Scientist: What surface does this antibody Fv cover on its target, a DUF6508 domain-containing protein from Pseudomonas?

Target: MGFLKRVKGLFAKPEVAAQAWPGPAEIDELLAYLPLLYPGGGAIRTSEVHGDNPWPVYVPVVTDFFAVLARDCWQDLGYSIEAGHVVRDDPARLDHADLAQLRSQLTYCCRGERFCDGHWRAMIEQGHVLRILQRLEQLR

Starting design: VH: QVQLVQSGAEVKKPGSSVKVSCKASGYSFFKRDISWVRQAPGQGLEWIGGLDTLEGGTNYNAKFQGRVTITVDKSTTTAYMELSSLRSEDTAVYFCARGQFKGGHFLMDVWGQGTTVTVSS VL: DIQMTQSPSSLSASVGDRVTITCKASQSISSYLAWYQQKPGKAPKFLIYAASTRLSGVPDRFSGSGSGTDFTLTISSLQPEDFATYFCQQTFDLPFTFGQGTKLEIK

Predicted complex (target, then binder):
Amino acid sequence: MGFLKRVKGLFAKPEVAAQAWPGPAEIDELLAYLPLLYPGGGAIRTSEVHGDNPWPVYVPVVTDFFAVLARDCWQDLGYSIEAGHVVRDDPARLDHADLAQLRSQLTYCCRGERFCDGHWRAMIEQGHVLRILQRLEQLR
Amino acid sequence: QVQLVQSGAEVKKPGSSVKVSCKASGYSFFKRDISWVRQAPGQGLEWIGGLDTLEGGTNYNAKFQGRVTITVDKSTTTAYMELSSLRSEDTAVYFCARGQFKGGHFLMDVWGQGTTVTVSS
Amino acid sequence: DIQMTQSPSSLSASVGDRVTITCKASQSISSYLAWYQQKPGKAPKFLIYAASTRLSGVPDRFSGSGSGTDFTLTISSLQPEDFATYFCQQTFDLPFTFGQGTKLEIK
């Protein structure tokens, strides 16, 4: 994790002001991805490997999902990588998560790819995204 | 096809501002950074600053601090660099470049075609 | 700011020659060094990061070495398409400064 801390610190985060917050329309838009990412309850194939590139190229539905998450209303500028790891490693914590906690976890899922190729695949295929979206659906 | 396409050449008077655009396509825009680099005629390369396209965080070379603003329009996957209070020594080709980290090493692997900015009376 | 000094400023060589370009940092930058190639009227092309790691698609004849303050780029068998200016860049600390460049002319 030393290299991730060095890398994350290179660009200053913007000053925190009142952040945008997801409303019902933004929540519904994100939830529309639940059946697209998890048809029949299992994760789609997220990527293909081409040529001598060791890292996969993501399929459009995956890149579109994370593009929705890039919107300001879903980006938690105060998120904690450490808290993300804790919830990823103990997913039962999502059973009682509120919207703010789900938003932080979605930010963790989204931003990890900038530091580790394949993070998006892991978050989808290991079911972390699934559990977050299922909990978000319960809160709606 | 991964591309960064920049806006066209600009001729400006001293004291004015220029805003150069950089439209990204063919890759997952939000998983990579954008940097701006300039090259005065017959000179070397100078890093102006960079942008985290997802969080919006920036860092600027202190030489340009207070005169440069780098922004992003997430809906169009377009980055912008605005340089104000232009002087003749700001005459240069301005490049955007895709930044990424591999094993903690920053690299700029894809570059725009460049935008010539000429500052003259 | 970390100063990067390249040598030589220019050189001429023949196709097939082995060419070495050096880059010195004003302080230790560990292995946080990149190399770029730039042809006239074109944007720079990325070659090497981490002092010695080639980007996919960069020919084997390009190799980099060094750590700390002293770095080299070597072209083992010069080709006609290698006529260009070469830049090093430190990526250890902001701002990411470049060397002044080495112009390689082919006889």

Colleague: It covers a loop near the N-terminus, with exposed hydrophobic side chains, and a helical patch bearing arginines beside acidic residues. The structures are predictions, and every binding outcome is inferred from them without measurement. Numbering is sequential along each chain, and each round is compared with the parent, the best design so far.

Scientist: What does VH T58E do?

Colleague: T58 makes a backbone-to-backbone hydrogen bond with target A12. The mutation is predicted to impair binding, and no reliable pose emerges. Threonine's branched side chain may favor the extended backbone that this pairing needs.

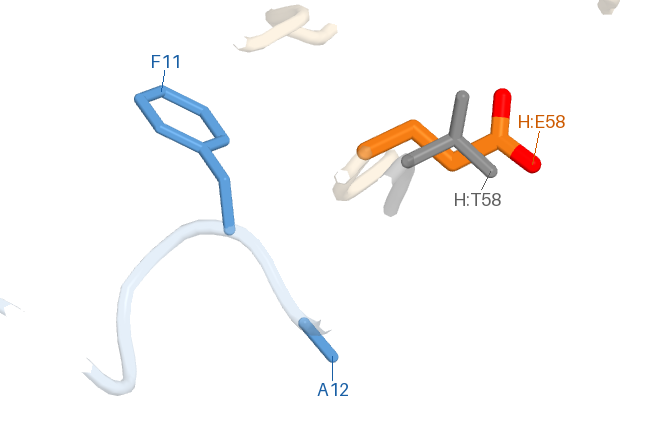
VH T58E near target F11 and A12, with the old side chain gray, the new one orange and target residues blue. Each close-up shows one of several predicted models, with close polar atoms joined by dashes; the text follows the consensus of the predictions, so the two can differ.

Scientist: And VH G57D?

Colleague: G57 grazes the target loop from F11 to P14. Aspartate scores below the parent and leaves the binding mode uncertain. There may be little room for a side chain here.

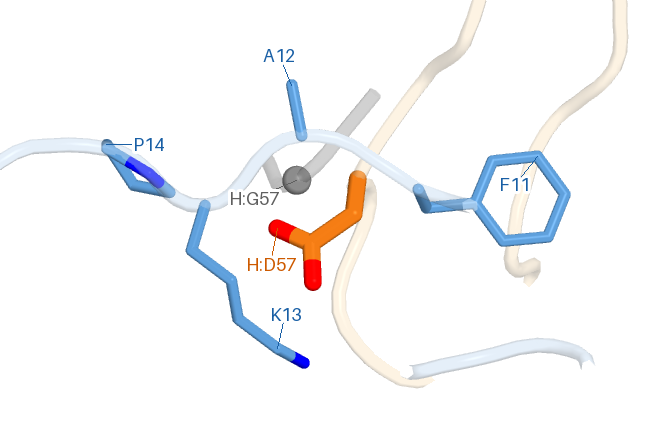
VH G57D beside target F11 through P14.

Scientist: How does VH L51I/D52E fare?

Colleague: L51 brushes target F11, while D52 forms salt bridges with target R111 and R114. The pair is predicted to be deleterious. With two mutations and no dependable structure, neither can be singled out.

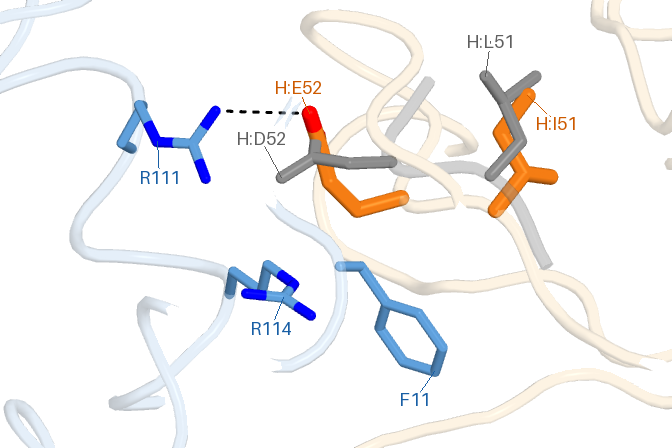
VH L51I/D52E with target F11, R111 and R114.

Scientist: What about VH T58W?

Colleague: This again replaces the threonine paired with target A12, and it is predicted to diminish binding. The complex is poorly defined. Like glutamate, tryptophan lacks branching next to the backbone, which may matter here.

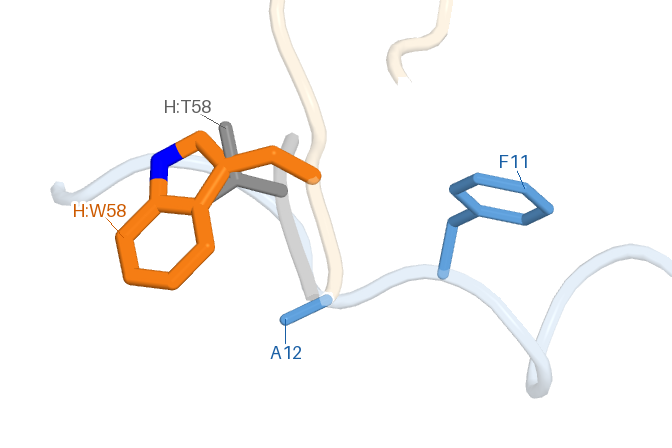
VH T58W near target F11 and A12.

Scientist: What happens with VH D33G?

Colleague: D33 rests against target F11 and pairs its charge with target R114. The variant scores below the parent, without a trustworthy pose. Glycine can supply neither the charge nor the packing, which probably explains the loss.

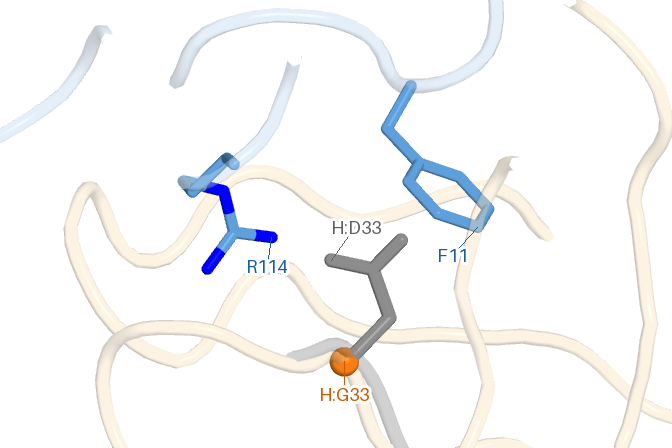
VH D33G laid onto the parent's pose, with target F11 and R114.

Scientist: And VH G57D/VL T91M?

Colleague: G57 skims the target loop, and the backbone of T91 hydrogen-bonds to target R6. Together they are predicted to impair binding, and the new contacts are uncertain. G57D is unfavorable alone, so this says little about methionine.

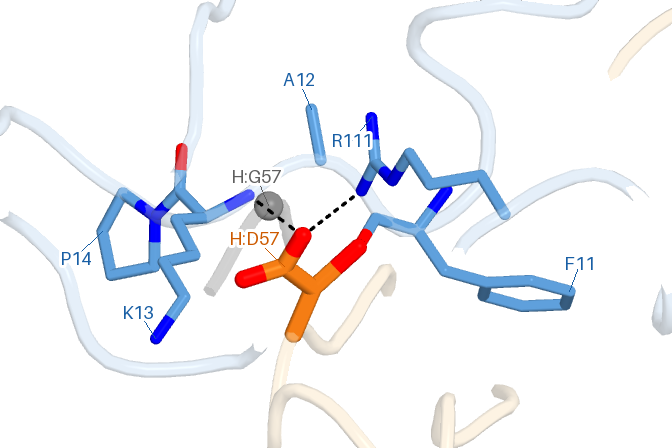
VH G57D with target F11 through P14 and R111.

Scientist: What does VH L54H change?

Colleague: L54 nestles among target A70, Q75, C110 and R111. Histidine is predicted to be deleterious, with no settled placement of the binder. A flat, polar ring may suit this niche less well than an aliphatic side chain.

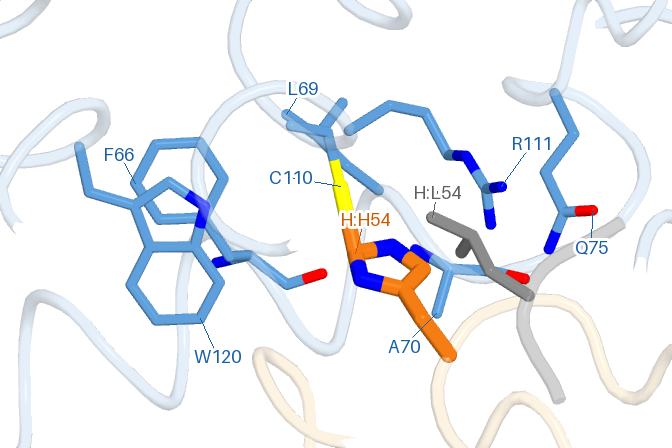
VH L54H amid target residues including A70, Q75, C110 and R111.

Scientist: How about VH L54T/F101R?

Colleague: L54 occupies that same niche, and F101 lies against target V7 and L10. This combination is predicted to diminish binding. It yields no convincing complex. Both mutations replace hydrophobic packing groups with polar ones, so either could be responsible.

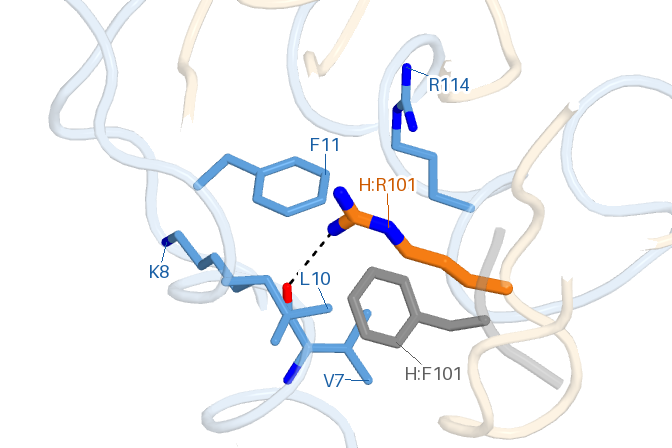
VH F101R near target V7, L10, F11 and R114.

Scientist: And VH G57D/G104E?

Colleague: Both glycines make only glancing contact, G57 with target F11 through P14 and G104 with target F3, R6 and V7. The variant scores below the parent, which is still the starting design. Its pose is unresolved, and G57D alone could account for the result.

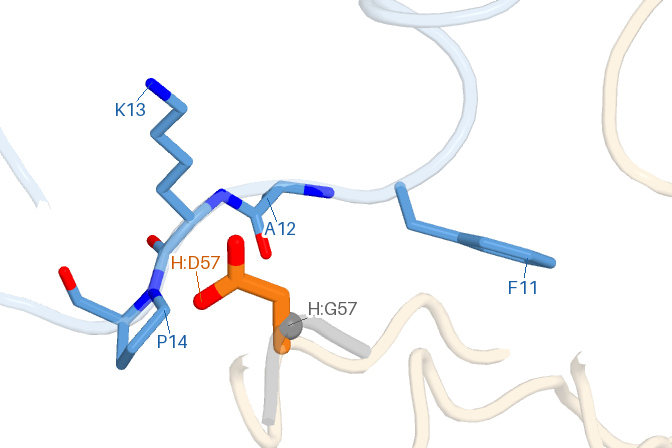
VH G57D laid onto the parent's pose, beside target F11 through P14.

Scientist: What does VH K31N do?

Colleague: K31 leans on target E113 and W120, forming a salt bridge with E113. Asparagine is predicted to boost binding greatly, and this variant becomes the parent.

N31 keeps both packing contacts without the salt bridge. The VH F30 backbone switches its hydrogen bond from target R114 to R111, and VH F101 settles against R114. Meanwhile, VH R32 loses its backbone bond to R114, and VH L54 leaves target C110. The shorter, neutral residue may let the loops seat better beside these arginines, outweighing the lost contacts.

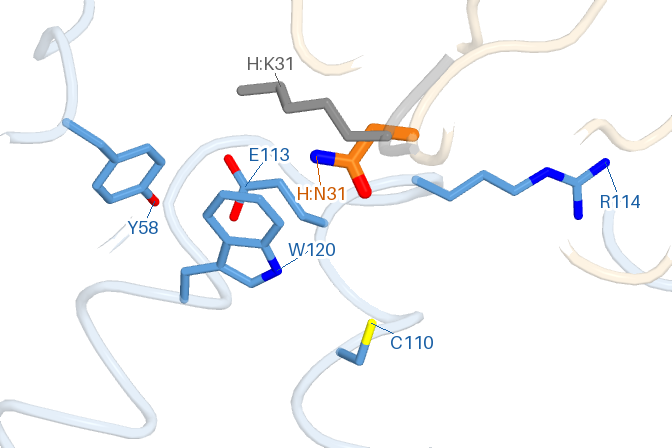
VH K31N with target E113, R114 and W120.

Scientist: What about VL F96G?

Colleague: F96 sits against target L10. Removing the ring is predicted to impair binding. Glycine holds no lasting contact, and VH K74 loses its hydrogen bond to target A70. Polar contacts appear elsewhere, including a salt bridge from VH E55 to target K13, but apparently cannot replace the hydrophobic packing.

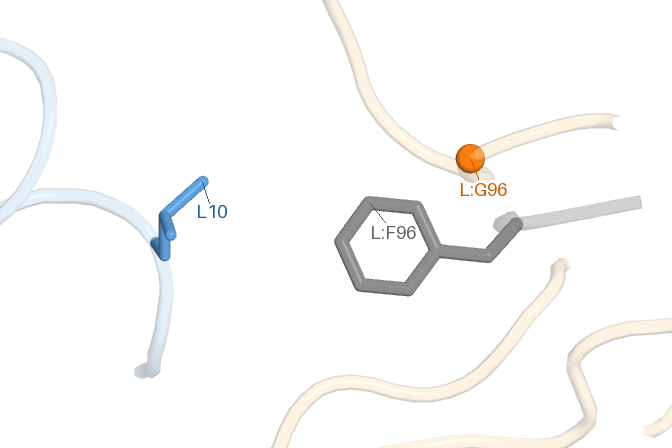
VL F96G beside target L10.

Scientist: How does VH D52E/K102H compare?

Colleague: In this parent, D52 forms salt bridges with target R111 and R114, and K102 with target D117. The pair is predicted to be beneficial and is carried forward.

E52 lies against R114 without either salt bridge. H102 hydrogen-bonds to D117 and adds packing against target P54 and W55. VH S28, F30 and L54 gain contacts with target T63, A67 and C110, respectively, while the losses include the salt bridge from VH R32 to D117. Histidine's mix of ring packing and hydrogen bonding may help, but neither mutation appears alone.

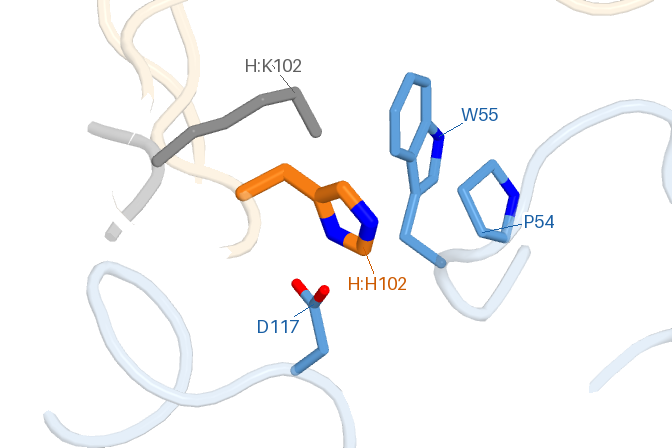
VH K102H with target P54, W55 and D117.

Scientist: And VH Q100K?

Colleague: Q100 rests on target W55. Lysine is predicted to improve binding, so it joins the parent. It keeps the W55 contact and adds a salt bridge to target D117, although VH N59 loses its packing against target L10. Lysine probably suits the spot because its hydrocarbon stem can lie along the ring while its charged tip reaches the acid.

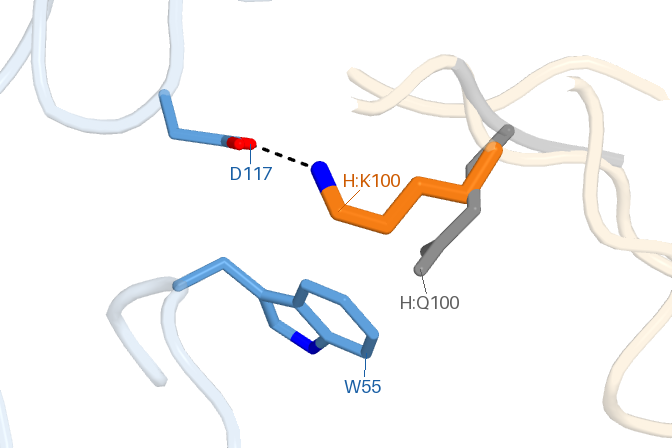
VH Q100K with target W55 and D117.

Scientist: What happens with VL Y32D?

Colleague: Y32 hydrogen-bonds to the backbone of target M1 and lies against target R6. Aspartate scores below the parent. It only grazes target F3 and R6, and VH S28 loses packing against target T63. Despite a charge that complements arginine, it seems too short to stand in for tyrosine.

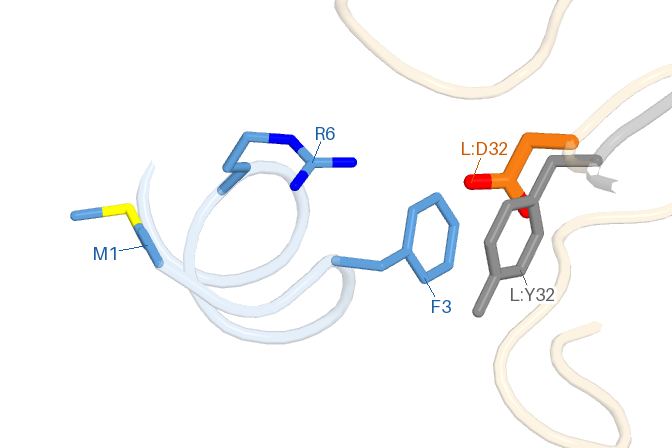
VL Y32D near target M1, F3 and R6.

Scientist: And VH G57I?

Colleague: G57 still lightly contacts target F11 through P14. Isoleucine is predicted to be deleterious. It merely brushes F11 and A12, while the backbone bond from VH T58 to A12 disappears, as does the packing of VH E55 against target K13. Since aspartate is also unfavorable, a side chain here may push the two backbones apart whatever its polarity.

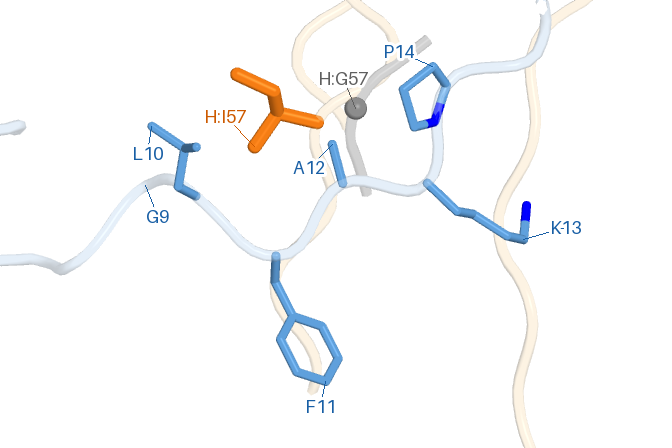
VH G57I beside target G9 through P14.

Scientist: Which design ranks highest overall?

Colleague: The one carrying VH K31N/D52E/Q100K/K102H, with VL unchanged. It scores far above the start, and its interface is predicted with confidence.

Final design: VH: QVQLVQSGAEVKKPGSSVKVSCKASGYSFFNRDISWVRQAPGQGLEWIGGLETLEGGTNYNAKFQGRVTITVDKSTTTAYMELSSLRSEDTAVYFCARGKFHGGHFLMDVWGQGTTVTVSS VL: DIQMTQSPSSLSASVGDRVTITCKASQSISSYLAWYQQKPGKAPKFLIYAASTRLSGVPDRFSGSGSGTDFTLTISSLQPEDFATYFCQQTFDLPFTFGQGTKLEIK

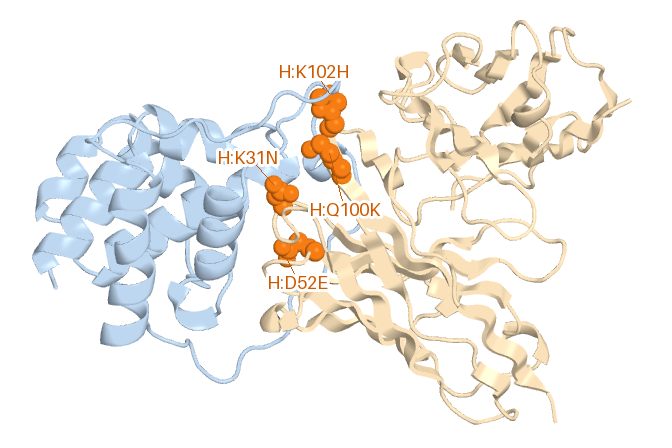
The final complex, with the target pale blue, the binder pale orange and the side chains of VH K31N/D52E/Q100K/K102H as orange spheres.

Scientist: So what does this target want from a binder?

Colleague: The predictions favor acids facing its basic residues, with VH D33 at target R114 and VH E55 at target K13 and R111. Nearby, they favor aliphatic VH L54 in the helical niche, and small, neutral VH N31 over lysine beside target E113 and W120. At target W55 and D117, the preferred side chains combine packing with a polar bond, as VH K100 does, and as VH H102 does in a design that also carries VH E52.

Aromatic residues cover the target's N-terminal stretch, with VL Y32 on R6 and both VL F96 and VH F101 on F3. Along the loop at target A12, the predictions favor glycine at VH 57 and threonine at VH 58, which appear to preserve the backbone pairing. They argue against crowding that pairing, making VH 54 polar, removing the VH D33 acid, or trading those VL rings for small residues, even one of complementary charge.